Side-chain replacements in a nanobody against a PqqD family protein

The starting design is a nanobody (VHH) modelled with its CDR3 lying along a strand of the target, a PqqD family protein from Novosphingobium sp. TH158 (possibly a single domain of it).

Target sequence: MAMTEHTRISRRETVVSADVSDDAILLDIDSGYFFQLNRTAARIWRLLETPQTLGELTHSLRSSFPADGDAIPADLHVFVADLVDRGIVVAAAG

Starting nanobody: QVQLQESGGGLVQAGGSLRLSCAASGHTFSNYIMGWFRQAPGKEREFVGAISMGDGFTSYADSVKDRFTISRDNAKNTVYLEMNNLKPEDTAVYYCAASRAPFLLPLNPGTYDYWGQGTQVTVSS

This is the structural model for those sequences.
Amino acid sequence: MAMTEHTRISRRETVVSADVSDDAILLDIDSGYFFQLNRTAARIWRLLETPQTLGELTHSLRSSFPADGDAIPADLHVFVADLVDRGIVVAAAG
Amino acid sequence: QVQLQESGGGLVQAGGSLRLSCAASGHTFSNYIMGWFRQAPGKEREFVGAISMGDGFTSYADSVKDRFTISRDNAKNTVYLEMNNLKPEDTAVYYCAASRAPFLLPLNPGTYDYWGQGTQVTVSS
Repeated sequence: MAMTEHTRISRRETVVSADVSDDAILLDIDSGYFFQLNRTAARIWRLLETPQTLGELTHSLRSSFPADGDAIPADLHVFVADLVDRGIVVAAAG
Repeated sequence: QVQLQESGGGLVQAGGSLRLSCAASGHTFSNYIMGWFRQAPGKEREFVGAISMGDGFTSYADSVKDRFTISRDNAKNTVYLEMNNLKPEDTAVYYCAASRAPFLLPLNPGTYDYWGQGTQVTVSS
């Protein structure tokens, strides 16, 4: 699926998480797989406590990391695509 | 085609140090997580630690934290595992592995796509 700024991203129900300092650990209950998220990825995960569009995520990240603003959309796209491929989040047209 | 080759294993006395290397052939790995796993006889393969080749973010198993250090050399497509204060329980075959997940560090063997052949580390008392 081609993702745009209007694509809605939501957590998959089977994924639980725990904060570890600024990082996070995810567990997919269905697969039994664990993943560690660094500070930036964990912040994105926390924003997804409620469904967000890619545009909304980009805006939130630019507000938090203004020096990185030019790179955020591409990095976010790669990260979210990986989460979709692993079944950690669901992407829907907006 | 991704191929991984470990080296640097051997026999070392307890309290000693070793440095393992994992050379990746072919493509640049800036978008990869490189992991180290180990397997002792009769046990399951367990996570040791991992590094993002892109930004250098690292994660370590609790049992090796503060004793092992993972570093990278992107110019050589190589990762290193520096093992200090080695204990007999660190005896295992150590494996290098790779996963394409630049922001997400997989902690299970089943989430890594490419594996080396392993190198034996034996720590004598």

Numbering runs sequentially along each chain, not by an antibody scheme. In CDR3, L105 and L107 form backbone hydrogen bonds with the main chain of target Q36 and F34, respectively. Around them, binder L104, P106, N108 and T111 cover a patch that includes target Y33, F35 and L37. Binder F103 rests against helical target residues D75 and F79, while binder S99 hydrogen-bonds to target R86. From CDR2, F57 and S59 meet the surface around target Q36.

Every structure here, and every gain, loss or tie, is a computational estimate rather than a measurement. Each variant is compared with its parent, the best design up to that point.

1. L105I ranks better and becomes the parent. This CDR3 residue keeps its backbone hydrogen bond to target Q36 but stops resting against that residue, and binder L104 loses contact with target F79. The contacts alone don't explain the gain. Possibly the beta-branched isoleucine favors the extended backbone needed for strand pairing.

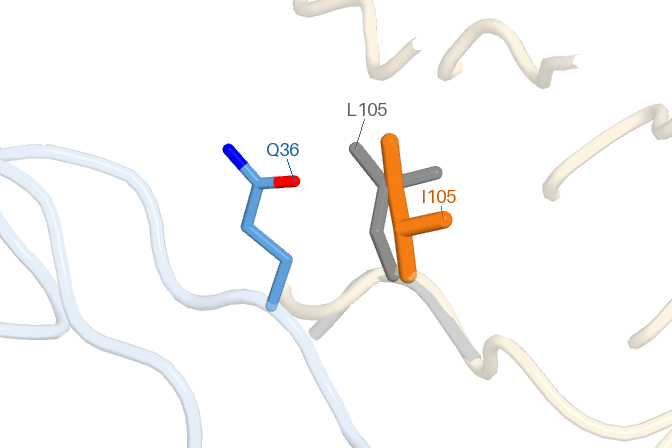
L105I beside target Q36, with the old side chain in gray, the new one in orange and the target in blue. Here and below, any dashes link polar atoms that lie close in one sampled model; a bond that most other predictions lack is treated as absent in the text.

2. L104H+G110W ranks far worse. In the parent's CDR3, L104 nestles against target F35, L37 and R86, while G110 only grazes target Y33. The variant cannot be placed reliably on the target, so its contacts are unknown. A polar histidine may suit the greasy patch poorly, or tryptophan may not fit where glycine does, but the two effects can't be separated.

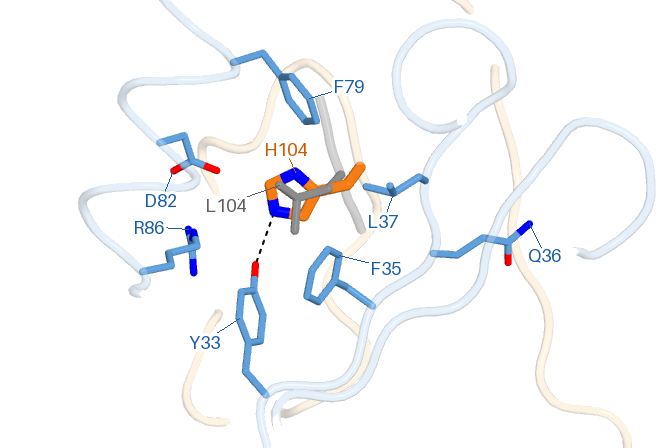
L104H among target residues including F35, L37, F79 and R86.

3. With N108S, predicted binding is reduced, and the parent stays. Like asparagine, serine at this CDR3 position lies against target Y33 and hydrogen-bonds to the backbone of target F34. Elsewhere, binder L107 picks up target Q36 and binder L104 lets go of target R86. Nothing at the replaced position clearly accounts for the drop.

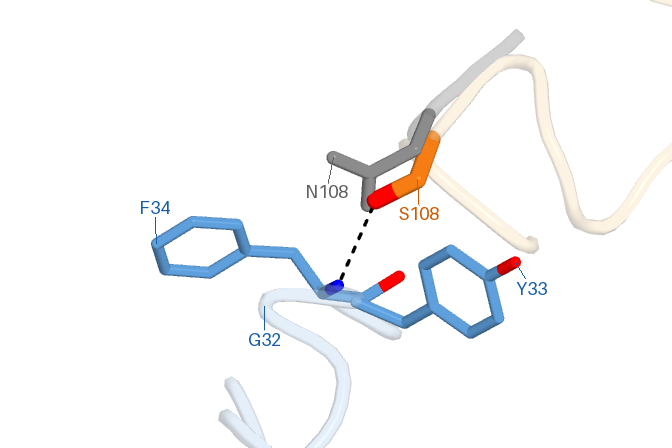
N108S next to target G32, Y33 and F34.

4. A101L+N108S greatly reduces predicted binding and is discarded. The serine and the shifts elsewhere look as they do in variant 3. The difference is CDR3 position 101, where alanine hardly reaches target D82 and R86 and leucine presses against both. Since the loss exceeds that of N108S alone, leucine appears to add a penalty, perhaps by crowding charged groups that prefer water or polar partners.

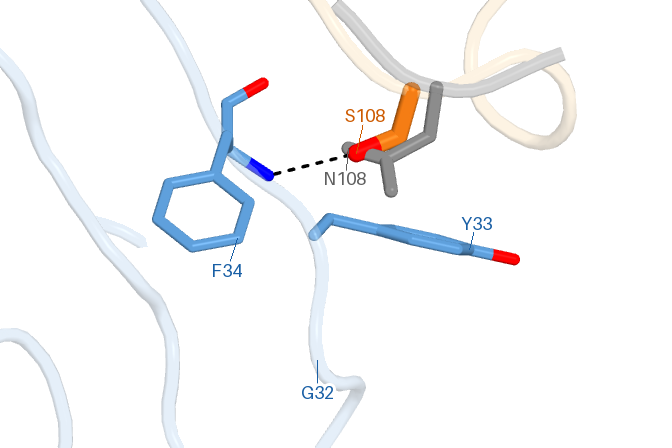
The N108S replacement of this pair, with target G32, Y33 and F34.

5. F57Y+N108S improves predicted binding, and both replacements join L105I in the parent. In CDR2, tyrosine retains the phenylalanine's contacts with target D23, Q36, L37 and N38 while adding hydrogen bonds to D23 and Q36. Binder S108 behaves as before. Because N108S alone ranks worse on the same parent, the gain points to Y57, whose hydroxyl plausibly suits the polar groups surrounding the ring.

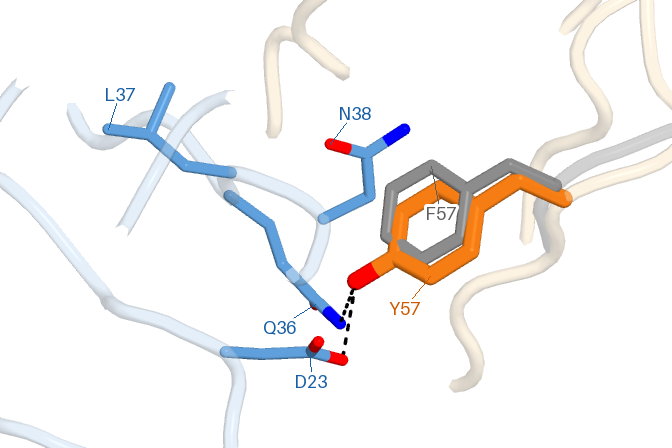
F57Y with target D23, Q36, L37 and N38.

6. S108K ranks far worse than the new parent. Serine sits close against target Y33 and bonds to the main chain of target F34, whereas the lysine variant yields no trustworthy arrangement of the complex. A reasonable inference is that a long, charged side chain cannot be accommodated so near the target strand.

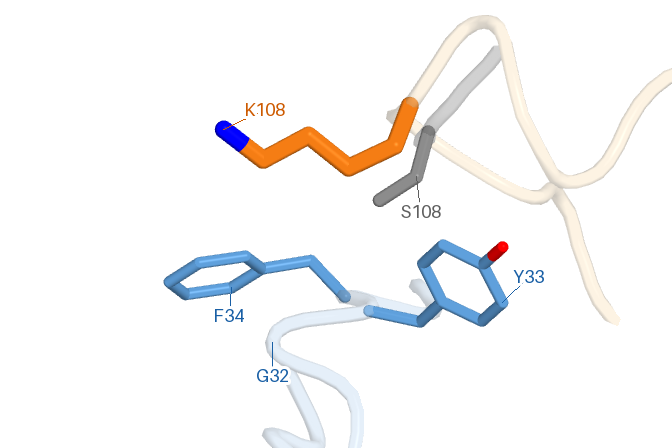
S108K alongside target G32, Y33 and F34.

7. F103N leaves predicted binding essentially unchanged and is not carried forward. The parent's CDR3 phenylalanine spans target D75, V78 and F79, and asparagine holds on to F79 only. Meanwhile, neighboring binder P102 gains contact with target V78 and D82. That may compensate, and it suggests the aromatic ring is not essential here.

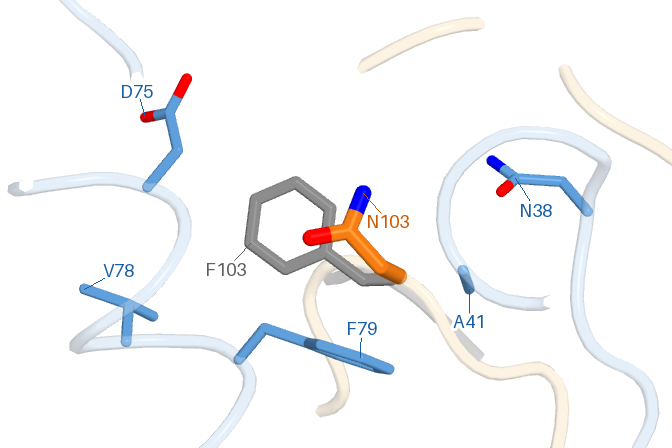
F103N with target residues including D75, V78 and F79.

8. For Y57L+F103M, predicted binding is sharply reduced. Leucine in CDR2 touches only target N38, giving up the tyrosine's hydrogen bonds to target D23 and Q36 and its contact with L37. Methionine in CDR3 keeps target F79 but trades D75 and V78 for T40 and A41. Given variants 5 and 7, losing tyrosine is the likelier cause, although neither replacement is tested alone.

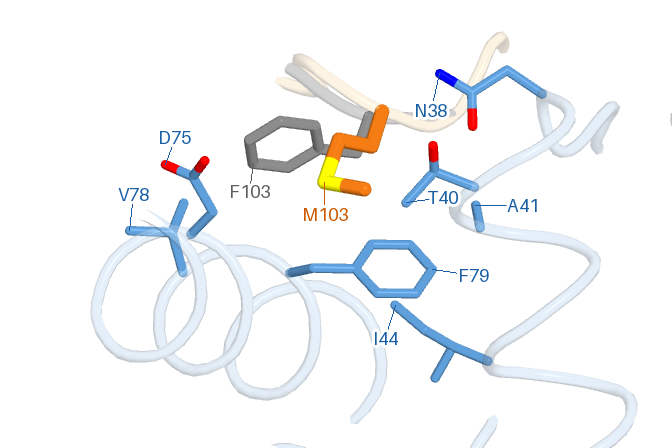
F103M amid target residues including T40, A41, D75, V78 and F79.

9. P106L ranks about level with the parent, so proline stays. Both residues lie against target F35 from the strand-pairing stretch of CDR3, and leucine also reaches target R86. Binder L104 and I105 gain contact with target L83 and Q36, respectively, but binder Y57 sits less snugly against target D23, Q36 and L37. The gains in one loop may offset the losses in the other.

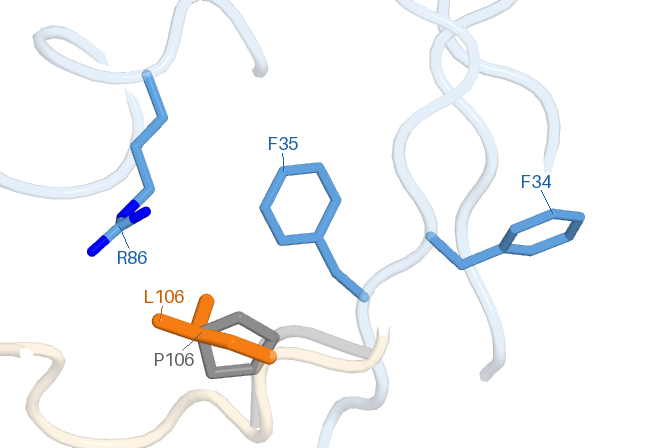
P106L near target F34, F35 and R86.

10. I105L+T111G ranks worse and is dropped. The restored leucine keeps the backbone bond to target Q36 and leans on that residue again. Further along CDR3, glycine gives up the threonine's contact with target Y33 and F35 and makes a backbone hydrogen bond to target R86. Undoing variant 1 probably costs something, and uncovering the aromatic rings may too, but their shares are unknown.

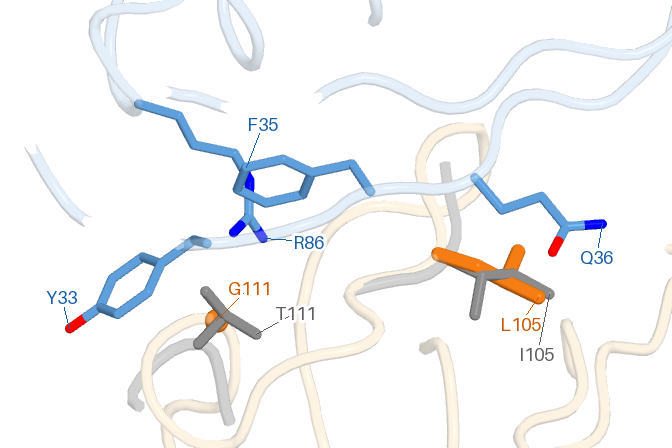
I105L+T111G with target Y33, F35, Q36 and R86.

11. R100K+P102K ranks better, and the pair is carried into the parent. Both original CDR3 residues are marginal to the interface, with R100 skimming target D82 and R86 and P102 skimming target V78. Now the backbone of K100 hydrogen-bonds to target R86, and K102 settles against target V78. Neither lysine shows a salt bridge, so the benefit may come from how the loop sits against the helix. It can't be assigned to either replacement alone.

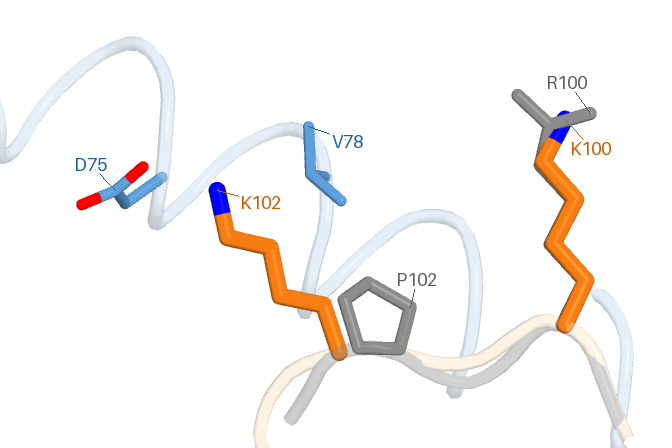
R100K+P102K with target D75 and V78.

12. S99Q+K100E makes no appreciable difference to predicted binding, and the parent is retained. At CDR3 position 99, glutamine hydrogen-bonds to target R86 just as serine does. Glutamate at 100 loses the backbone bond to that arginine and only brushes it. Placing an opposite charge nearby evidently doesn't guarantee a useful salt bridge.

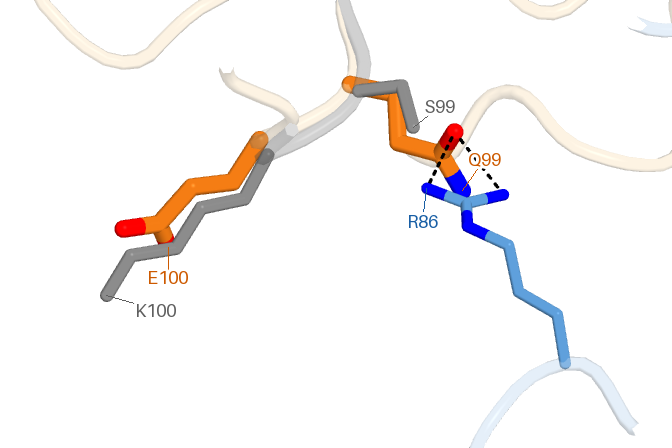
S99Q+K100E beside target R86.

13. Predicted binding is reduced by T111L. Leucine covers target Y33 and F35 as threonine does, and binder L104 even gains contact with target F79, L83 and I88. However, binder P106 comes away from target F35, and binder Y57 from target L37. The bulkier side chain may shift the nanobody's seating, at a cost the added hydrophobic contact doesn't repay.

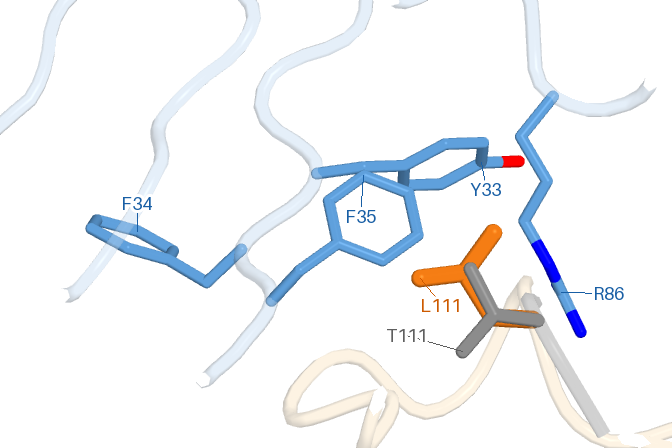
T111L with target Y33, F34, F35 and R86.

14. L104Q+T111A ranks worse than the parent. Glutamine keeps the leucine's contacts with target L37 and R86 but loses F35, while alanine still meets target Y33 and F35. New hydrogen bonds run from the backbones of binder A111, K102 and G110 to target R86, D82 and Y33, respectively. Against that, binder K100 loses its bond to target R86, and binder Y57 no longer rests on target D23. A polar amide in a hydrophobic site is a plausible culprit, though it isn't isolated here.

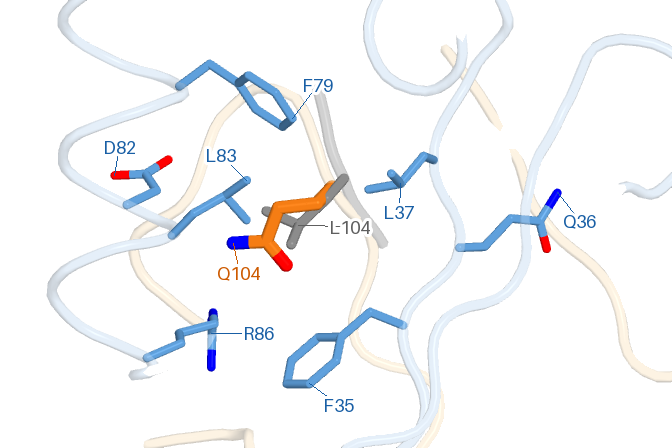
L104Q among target residues including F35, L37, L83 and R86.

15. S108T+T111S ranks about the same as the parent and is not kept. Threonine at 108 reproduces the serine's contact with target Y33 and its bond to the backbone of target F34. Serine at 111 makes only glancing contact with target Y33, F35 and R86. Exchanging these small hydroxyl residues seems tolerable, at least together, despite the looser cover on the rings.

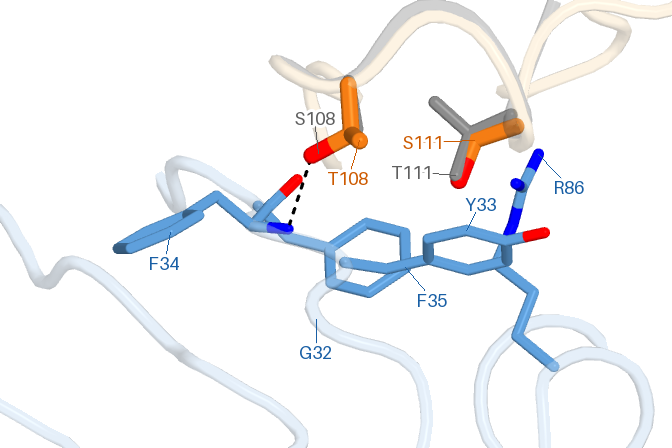
S108T+T111S with target G32, Y33, F34, F35 and R86.

16. With I105V, predicted binding is effectively unchanged, and isoleucine remains. Valine preserves the backbone bond to target Q36 and also rests against it. Binder L104 gains target F79 and L83, while binder Y57 loses its close fit with target L37. That valine matches isoleucine, which outranks leucine, fits the idea that beta branching matters more here than side-chain contact.

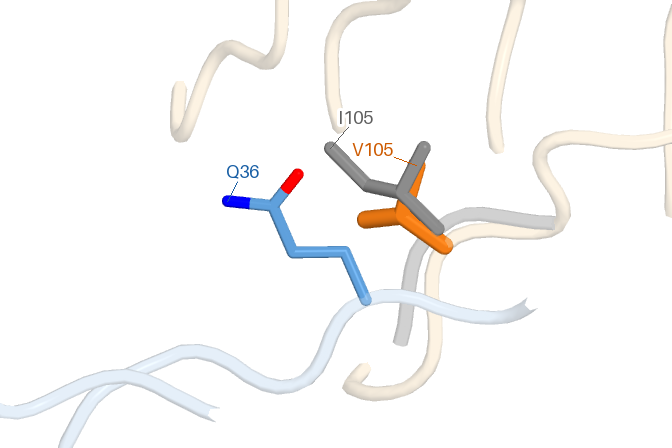
I105V next to target Q36.

The best design overall is variant 11, which carries F57Y+R100K+P102K+L105I+N108S relative to the start. It ranks far better than the starting nanobody, and its interface is predicted with confidence.

Final nanobody: QVQLQESGGGLVQAGGSLRLSCAASGHTFSNYIMGWFRQAPGKEREFVGAISMGDGYTSYADSVKDRFTISRDNAKNTVYLEMNNLKPEDTAVYYCAASKAKFLIPLSPGTYDYWGQGTQVTVSS

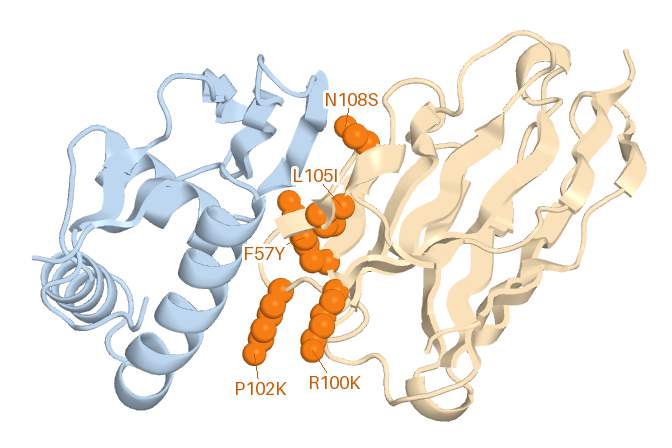
The whole final complex, with the target in pale blue, the binder in pale orange and side chains that differ from the start as orange spheres.

Against this target, the predictions favor a CDR3 that pairs through the backbones of positions 105 and 107 with target Q36 and F34, with a beta-branched isoleucine or valine at 105. In CDR2 they favor tyrosine at 57, which combines ring contact with hydrogen bonds to target D23 and Q36. Leucine is the safest choice at binder 104, against target F35 and L37. Both variants with a polar residue there rank lower, though each carries a second replacement.

Beside target Y33, the preference is for compact side chains: a short hydrogen-bonding residue at binder 108, and threonine or perhaps serine at 111. The final design's S108 shows no benefit of its own. Facing the target helix, the predictions support a hydrogen-bonding residue at binder 99 for target R86 and the binder K100 and K102 pair, while binder 103 and 106 allow some variation.

The replacements to avoid are lysine at binder 108, leucine at 111 and probably leucine at 101. Leucine at 57 and tryptophan at 110 are also suspect, although each appears only in a pair. Added hydrophobic contact alone is a poor guide to predicted binding here, and it seems more useful to preserve the strand pairing and the fit of the CDR2 tyrosine together.